Researcher: The surface in question is a mostly helical patch, with a few loop residues, on a nucleotidyltransferase domain protein from Leptospira. The binder is a nanobody, and numbering is sequential along each chain.

Target: MFPLSKNQILTQLKDDKAILSHFGVAQIGLFGSFVRDESNENSDIDILVEFLPEQKTFRNYMDLKIYLEDSFHRKIDLVIKDSLKVRIKDQILSEAVYAA

Starting binder: EVQLQASGGGLVQAGGSLRLSCAASRSLSSLLAMGWYRQAPGKQRELVASITLRGLAVYPDSVKGRFAISRDNAENTVYLQMNSLKPEDTAVYYCNTRDFSLRNFWGQGTQVTVSS

Folding the sequences together gives this model.
């Protein structure tokens, strides 16, 4: 079983840009253990998302989360950029790697 | 290794319907997602429909409301029902899947031609 990598995740998010736009995604990136090279086979994938104006809805958030979980067969910690507390926000943004 | 066999293309008049099939060589439960893409001459390959393990279907605006993707786990087959076809839908249609290692597998294309 090949482990899931940072580059595989980012490549898939890039390739799925049209699909992500369906959910109202403006920007999407990876942070946490996968970016820090601390992930293992059981690690959750930490995803940072920014939605287009008027597209930050419960439906879009939940459908995006389901899509990503199914795409990677992993639990997704889906975090909305604007919902982050100020102190934590700076730390997450400093390490986040965005899909082009 | 996953092999995909696409079929069901053909010539149809505008306003008509076609149903494409994509048979997989492995159980659909062992694959992450199935999708349909199309490529017209001189254009890049573009997403037409995707369906996830849990049955979430996703479509671009250009086909939303006209195309429907579905899966049949018992037949290891994914379908694309295409209604209200337009000349702009003319393309070679490819099915695609990903395994749990995120490797992409593509089927042979099937030609869809929509005459005006």
């Amino acid at each position: 079983m090949f482990p899931l990598s940072k580059n595989q995740i980012l490549t898939q998010l890039k390739d799925d840009k049209a699909i992500l736009s369906h959910f109202g995604v403006a920007q999407i990136g990876l942070f946490g253990s996968f970016v820090r090279d601390e992930s293992n086979e059981n690690s959750d994938i930490d995803i940072l998302v920014e939605f287009l104006p008027e597209q930050k809805t419960f439906r879009n958030y939940m459908d995006l989360k389901i899509y990503l979980e199914d795409s990677f067969h992993r639990k997704i910690d889906l975090v909305i950029k604007d919902s982050l507390k100020v102190r934590i926000k700076d730390q997450i943004l400093s390490e986040a790697v965005y899909a082009a | 290794e996953v092999q995909l066999q696409a079929s069901g293309g053909g010539l149809v008049q505008a306003g008509g319907s076609l149903r494409l099939s994509c048979a997989a060589s492995r159980s659909l439960s062992s694959l992450l997602a199935m999708g349909w893409y199309r490529q017209a001459p001189g254009k890049q390959r573009e997403l037409v429909a995707s369906i996830t393990l849990r049955g979430l279907a996703v479509y671009p605006d250009s086909v939303k409301g006209r195309f429907a993707i579905s899966r049949d786990n018992a037949e290891n087959t994914v379908y694309l029902q295409m209604n209200s076809l337009k000349p702009e839908d003319t393309a070679v249609y490819y099915c695609n899947t990903r395994d749990f290692s995120l490797r992409n597998f593509w089927g042979q294309g099937t030609q869809v031609t929509v005459s005006s």

Modeller: All structures and binding effects here are computed estimates, untested by experiment. The starting binder has no reliable placement on the target.

Researcher: The first round changes the binder's S to N at position 50 in CDR2, plus R to G at position 98 and L to F at position 102 in CDR3. What happens?

Modeller: That is predicted to be damaging. Neither version docks convincingly, so contacts cannot explain why. The start remains the baseline.

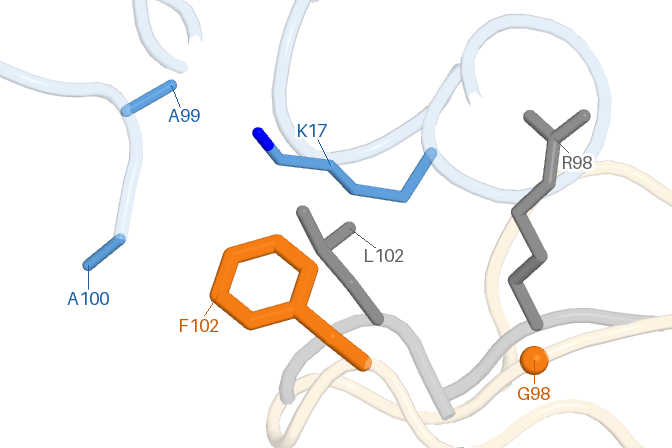
L to F at position 102 and R to G at position 98 (old gray, new orange), with target K17, A99 and A100 (blue). Each close-up shows one of several predicted models, with close polar atoms joined by dashes; the discussion ignores those that don't recur across predictions.

Researcher: And Y to F at position 59 in CDR2, with L to M at position 102?

Modeller: The prediction is essentially unchanged. These conservative replacements leave the placement unresolved, and neither is kept.

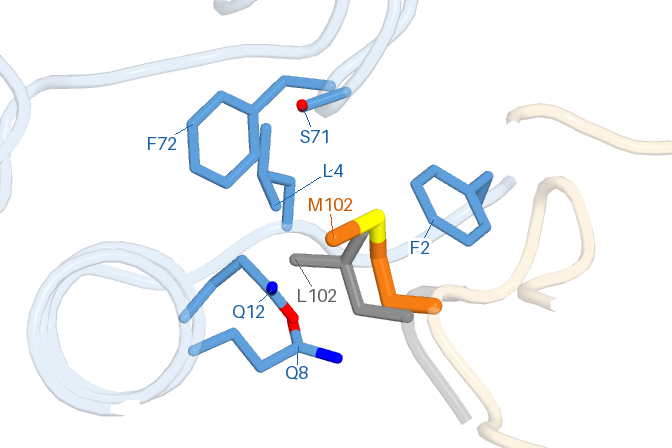
L to M at position 102, with target F2, L4 and F72.

Researcher: What about A to I at position 33, V to I at position 58 and S to R at position 101, one per CDR?

Modeller: The modelled interface improves, and a credible pose appears. I33 rests against target Y67 and S71, I58 against target I19, H22, F23 and Y67, and R101 against target F2. Larger side chains may fill out this largely hydrophobic surface, though none can be credited alone. All three enter the baseline.

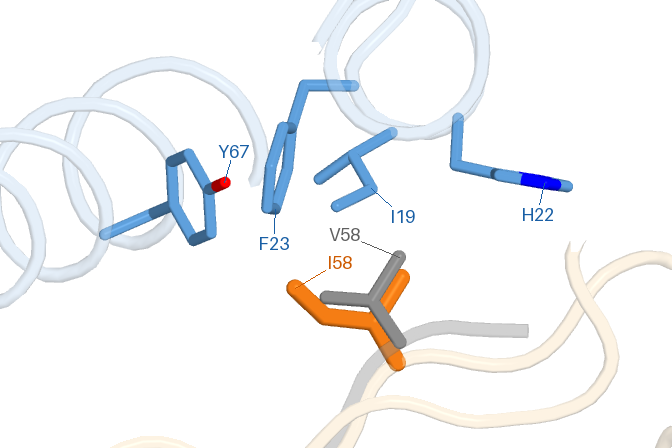
V to I at position 58, with target I19, H22, F23 and Y67.

Researcher: In CDR2, T to N at position 52 and R to S at position 54?

Modeller: These are predicted to be severely damaging. In the baseline, T52 touches target Y67 and hydrogen-bonds to D70, while R54 forms salt bridges with target E69 and D70. The variant has no dependable pose, perhaps partly because serine cannot supply that charge.

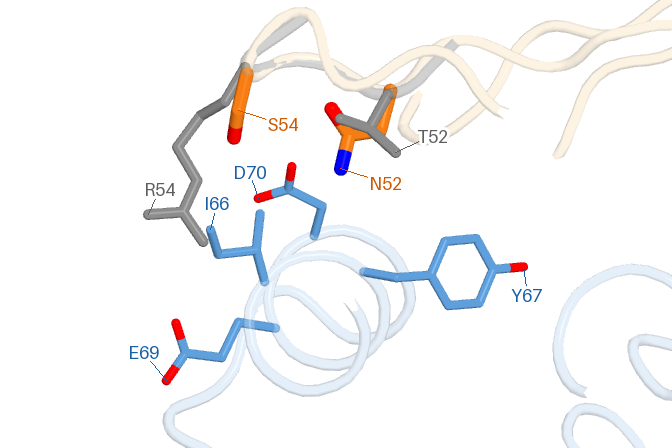
T to N at position 52 and R to S at position 54, overlaid beside target Y67, E69 and D70.

Researcher: R to N at position 54, with I to S at position 58?

Modeller: The modelled interface deteriorates sharply, and docking becomes uncertain. The pair probably sacrifices both the salt bridges and the hydrophobic cover over target I19 and F23.

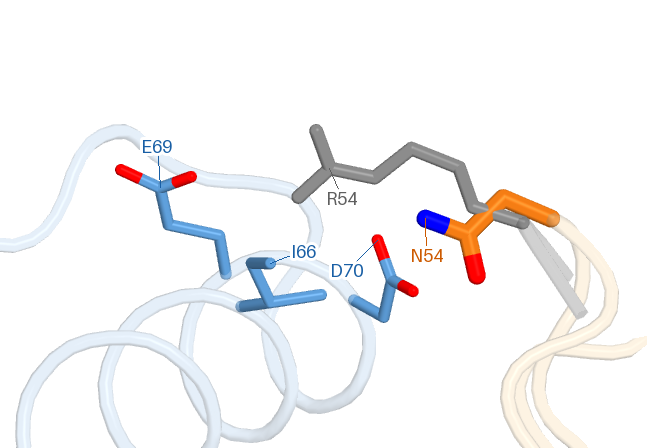
R to N at position 54, overlaid beside target E69 and D70.

Researcher: How about L to W at position 32 in CDR1, with L to M at position 102?

Modeller: This round is predicted to be damaging. L32 lies against target H73, and L102 against target L4 and F72, but the variant cannot be placed reliably. Tryptophan may be too bulky, although methionine is not cleared, since its earlier neutral showing involves a poorly placed binder.

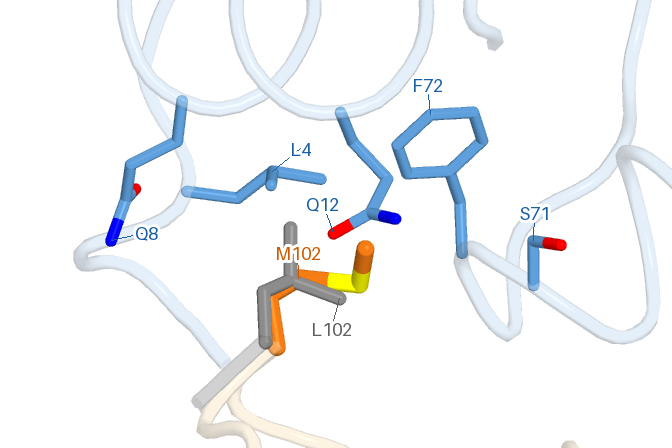
L to M at position 102, with target L4, Q12 and F72.

Researcher: T to R at position 52, R to F at position 54 and L to G at position 56, all in CDR2?

Modeller: Heavy damage is predicted, with no clear pose. Besides disturbing the polar contacts to target D70, this removes the leucine covering target F23, D63, I66 and Y67. An arginine two positions earlier apparently fails to compensate.

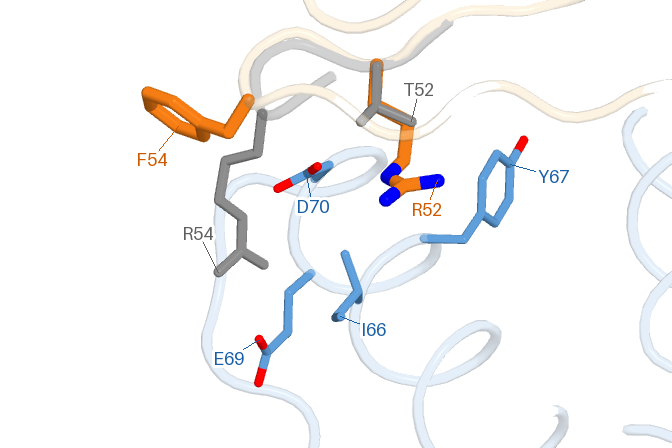
T to R at position 52 and R to F at position 54, overlaid beside target Y67, E69 and D70.

Researcher: Y to H at position 59 and R to Y at position 98?

Modeller: The modelled interface deteriorates greatly and loses its definition. Y59 only grazes target H22, whereas R98 hydrogen-bonds to target Q12 and S71 and forms a salt bridge with D16. Losing the arginine seems the likelier cause.

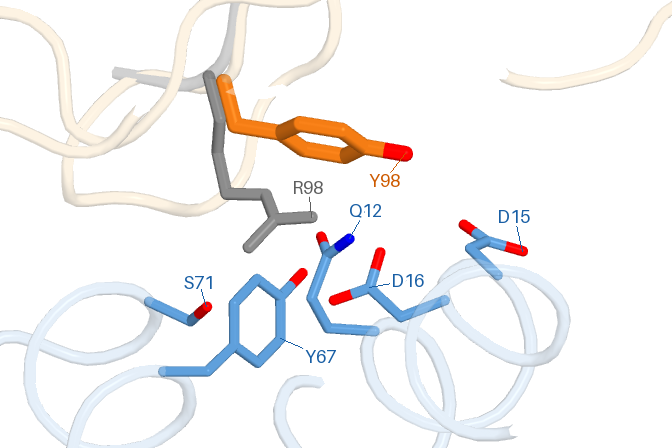
R to Y at position 98, overlaid beside target Q12, D16 and S71.

Researcher: R to H at position 54, with R to F at position 98?

Modeller: That is predicted to be very damaging, leaving the placement unsettled. Largely uncharged rings presumably cannot replace the arginines at either acidic site on the target.

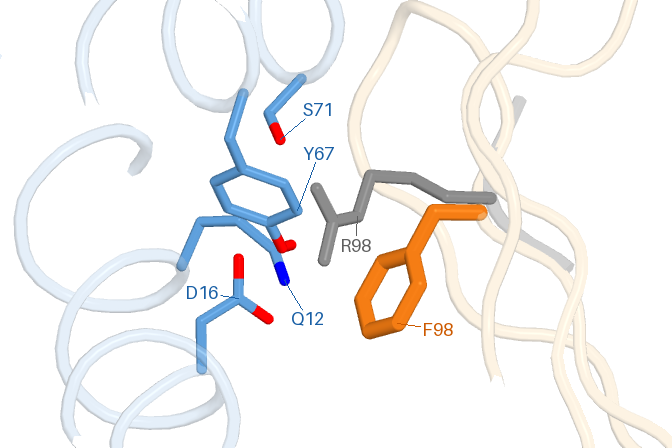
R to F at position 98, overlaid beside target Q12, D16 and S71.

Researcher: L to R at position 32, I to F at position 33 and T to I at position 52?

Modeller: The modelled interface deteriorates, and no trustworthy pose remains. Isoleucine lacks threonine's hydroxyl for bonding to target D70, and the larger CDR1 residues may fit poorly against target H73, Y67 and S71.

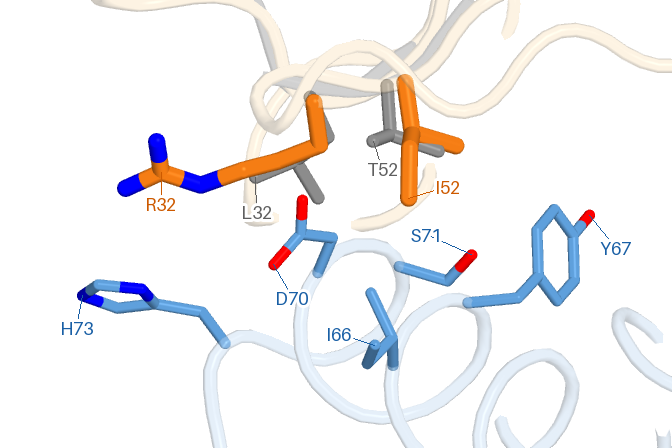
L to R at position 32 and T to I at position 52, with target Y67, D70 and H73.

Researcher: R to Y at position 54 and L to K at position 102?

Modeller: Together they are predicted to be strongly damaging, and the docking is unresolved. Plausibly, charge disappears where target E69 and D70 favor it and appears beside the target's nonpolar L4 and F72.

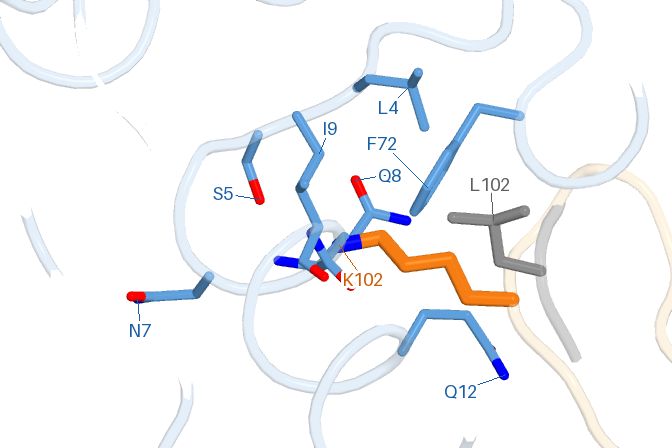
L to K at position 102, overlaid beside target L4, Q12 and F72.

Researcher: L to E at position 53 in CDR2, with R to Y at position 98?

Modeller: Here the modelled interface deteriorates, without a settled pose. L53 just brushes target D70, which could repel a glutamate, and tyrosine gives up the salt bridge to target D16.

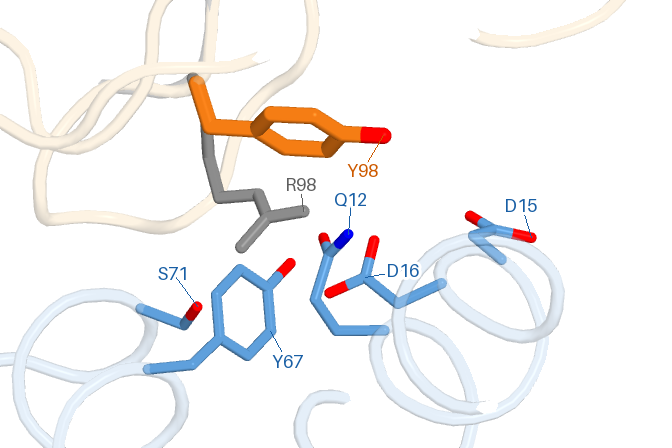
R to Y at position 98, overlaid beside target Q12, D16 and S71.

Researcher: S to V at position 50 and A to L at position 57, both in CDR2?

Modeller: The modelled interface improves greatly. Serine scarcely reaches target I19, while valine packs against it, probably a better hydrophobic match. Position 57 makes no consistent contact before or after, so any contribution from it is unexplained. Elsewhere, L102 gains contact with target F2, and N104 a hydrogen bond to target Q12. Both replacements join the baseline.

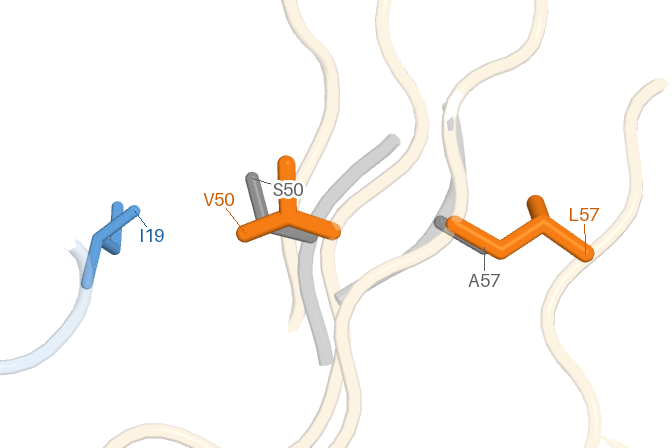
S to V at position 50 and A to L at position 57, with target I19.

Researcher: T to S at position 52 and L to Y at position 53?

Modeller: The pair is predicted to be tolerated, without gain. S52 keeps the hydrogen bond to target D70 but loses contact with Y67, suggesting that the hydroxyl matters most. Y53 leans on target D70 and adds a backbone hydrogen bond. The baseline stands.

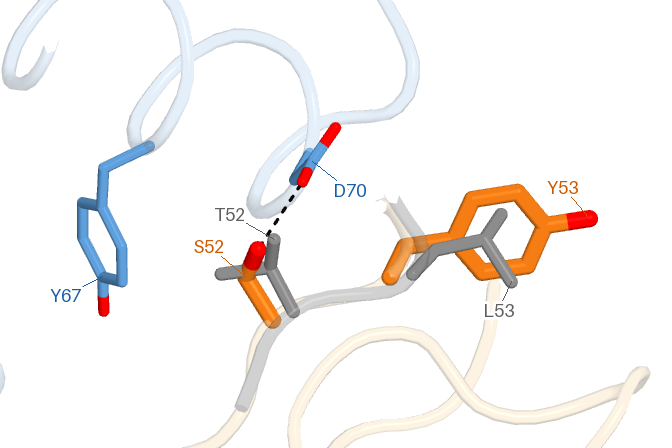
T to S at position 52 and L to Y at position 53, with target Y67 and D70.

Researcher: L to N at position 32 and T to H at position 52?

Modeller: A large deterioration is predicted, with no reliable placement. Asparagine may cover target H73 less well than leucine, and histidine may be too big for the hydroxyl's spot beside target D70.

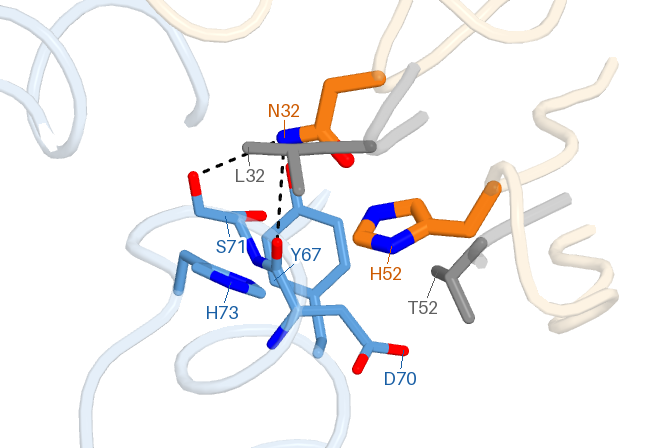
L to N at position 32 and T to H at position 52, with target D70 and H73.

Researcher: L to M at position 56 and I to V at position 58?

Modeller: The modelled interface holds level. M56 keeps leucine's contacts with target D63, I66 and Y67 and adds F23. V58 retains target H22 and trades F23 and Y67 for I19. CDR3 gains backbone hydrogen bonds to target Q8 and Q12, but R54 loses one to target D70 and L102 leaves target F2. These shifts may cancel, and neither replacement is kept.

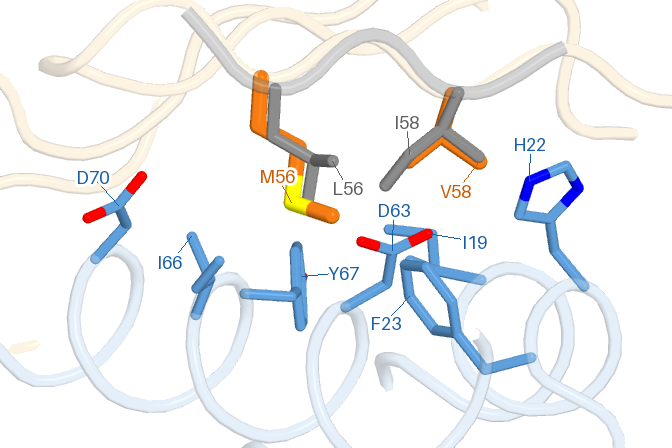
L to M at position 56 and I to V at position 58, with target I19, F23 and Y67.

Researcher: R to K at position 54 and R to E at position 98?

Modeller: That is predicted to be severely damaging, and the pose becomes doubtful. Lysine preserves the charge facing target E69 and D70, so glutamate near target D16 is the stronger suspect, though lysine is not shown to be harmless.

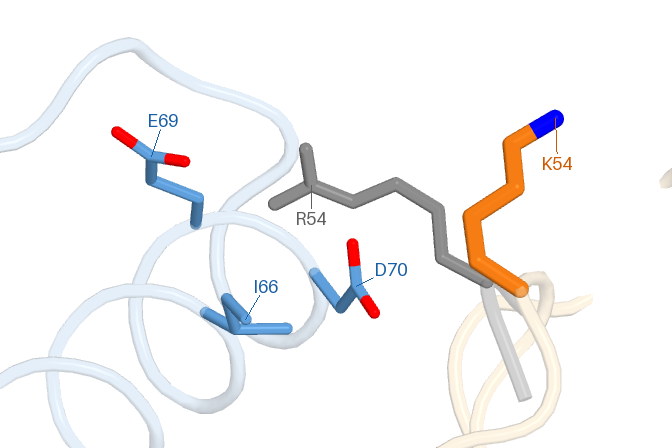
R to K at position 54, overlaid beside target E69 and D70.

Researcher: L to I at position 53, with I to V at position 58?

Modeller: This is predicted to be advantageous, and both are kept. I53 sits against target D70, which leucine only skims. V58 holds target H22 and F23 and exchanges Y67 for I19, while R54 loses its backbone hydrogen bond to target D70. Closer packing at position 53 may help, but neither replacement appears alone.

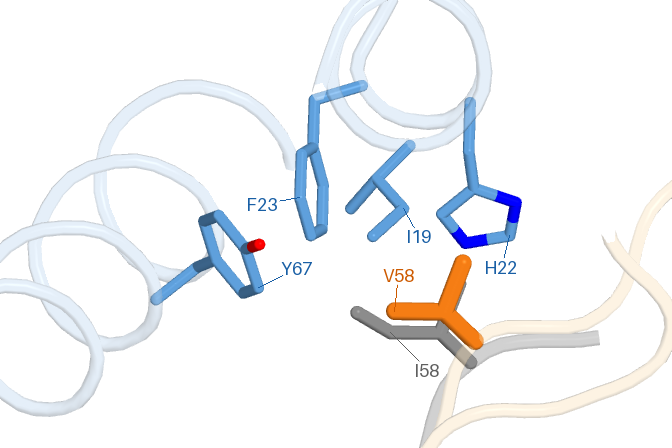
I to V at position 58, with target I19, H22, F23 and Y67.

Researcher: Which design is best overall, and what does this target want?

Modeller: The best is this latest baseline: EVQLQASGGGLVQAGGSLRLSCAASRSLSSLLIMGWYRQAPGKQRELVAVITIRGLLVYPDSVKGRFAISRDNAENTVYLQMNSLKPEDTAVYYCNTRDFRLRNFWGQGTQVTVSS

It carries I33, V50, I53, L57 and R101, with position 58 back to valine. It is predicted to be far better than the start, with moderate confidence in the interface.

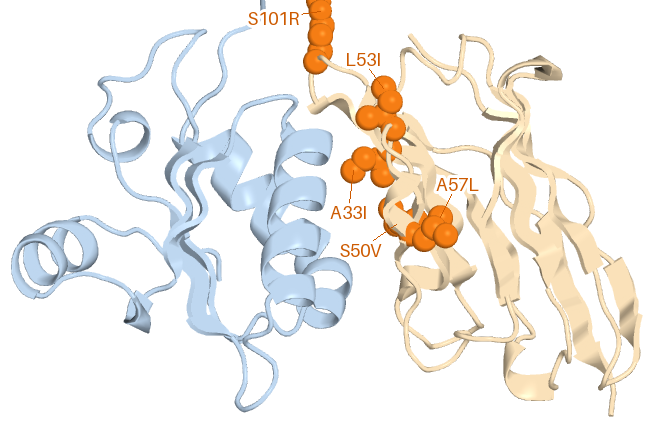
The final complex, with the target pale blue, the binder pale orange and side chains that differ from the start as orange spheres.

Modeller: The predictions favor two binder arginines: R54 facing target E69 and D70, and R98 facing target D16, Q12 and S71. Position 52 suits a small hydroxyl side chain, threonine or serine, for target D70.

Around these, they favor aliphatic packing. Framework L47 joins V50 and V58 over target I19, I33 and L56 cover target Y67, and I53 meets target D70. L32 lies on target H73, and L102 on target L4 and F72.

They disfavor removing either arginine's positive charge, losing the hydroxyl at 52, shrinking 56 to glycine, and putting polar or charged residues at 32, 58 or 102. Every round combines replacements, so each of these preferences remains an inference.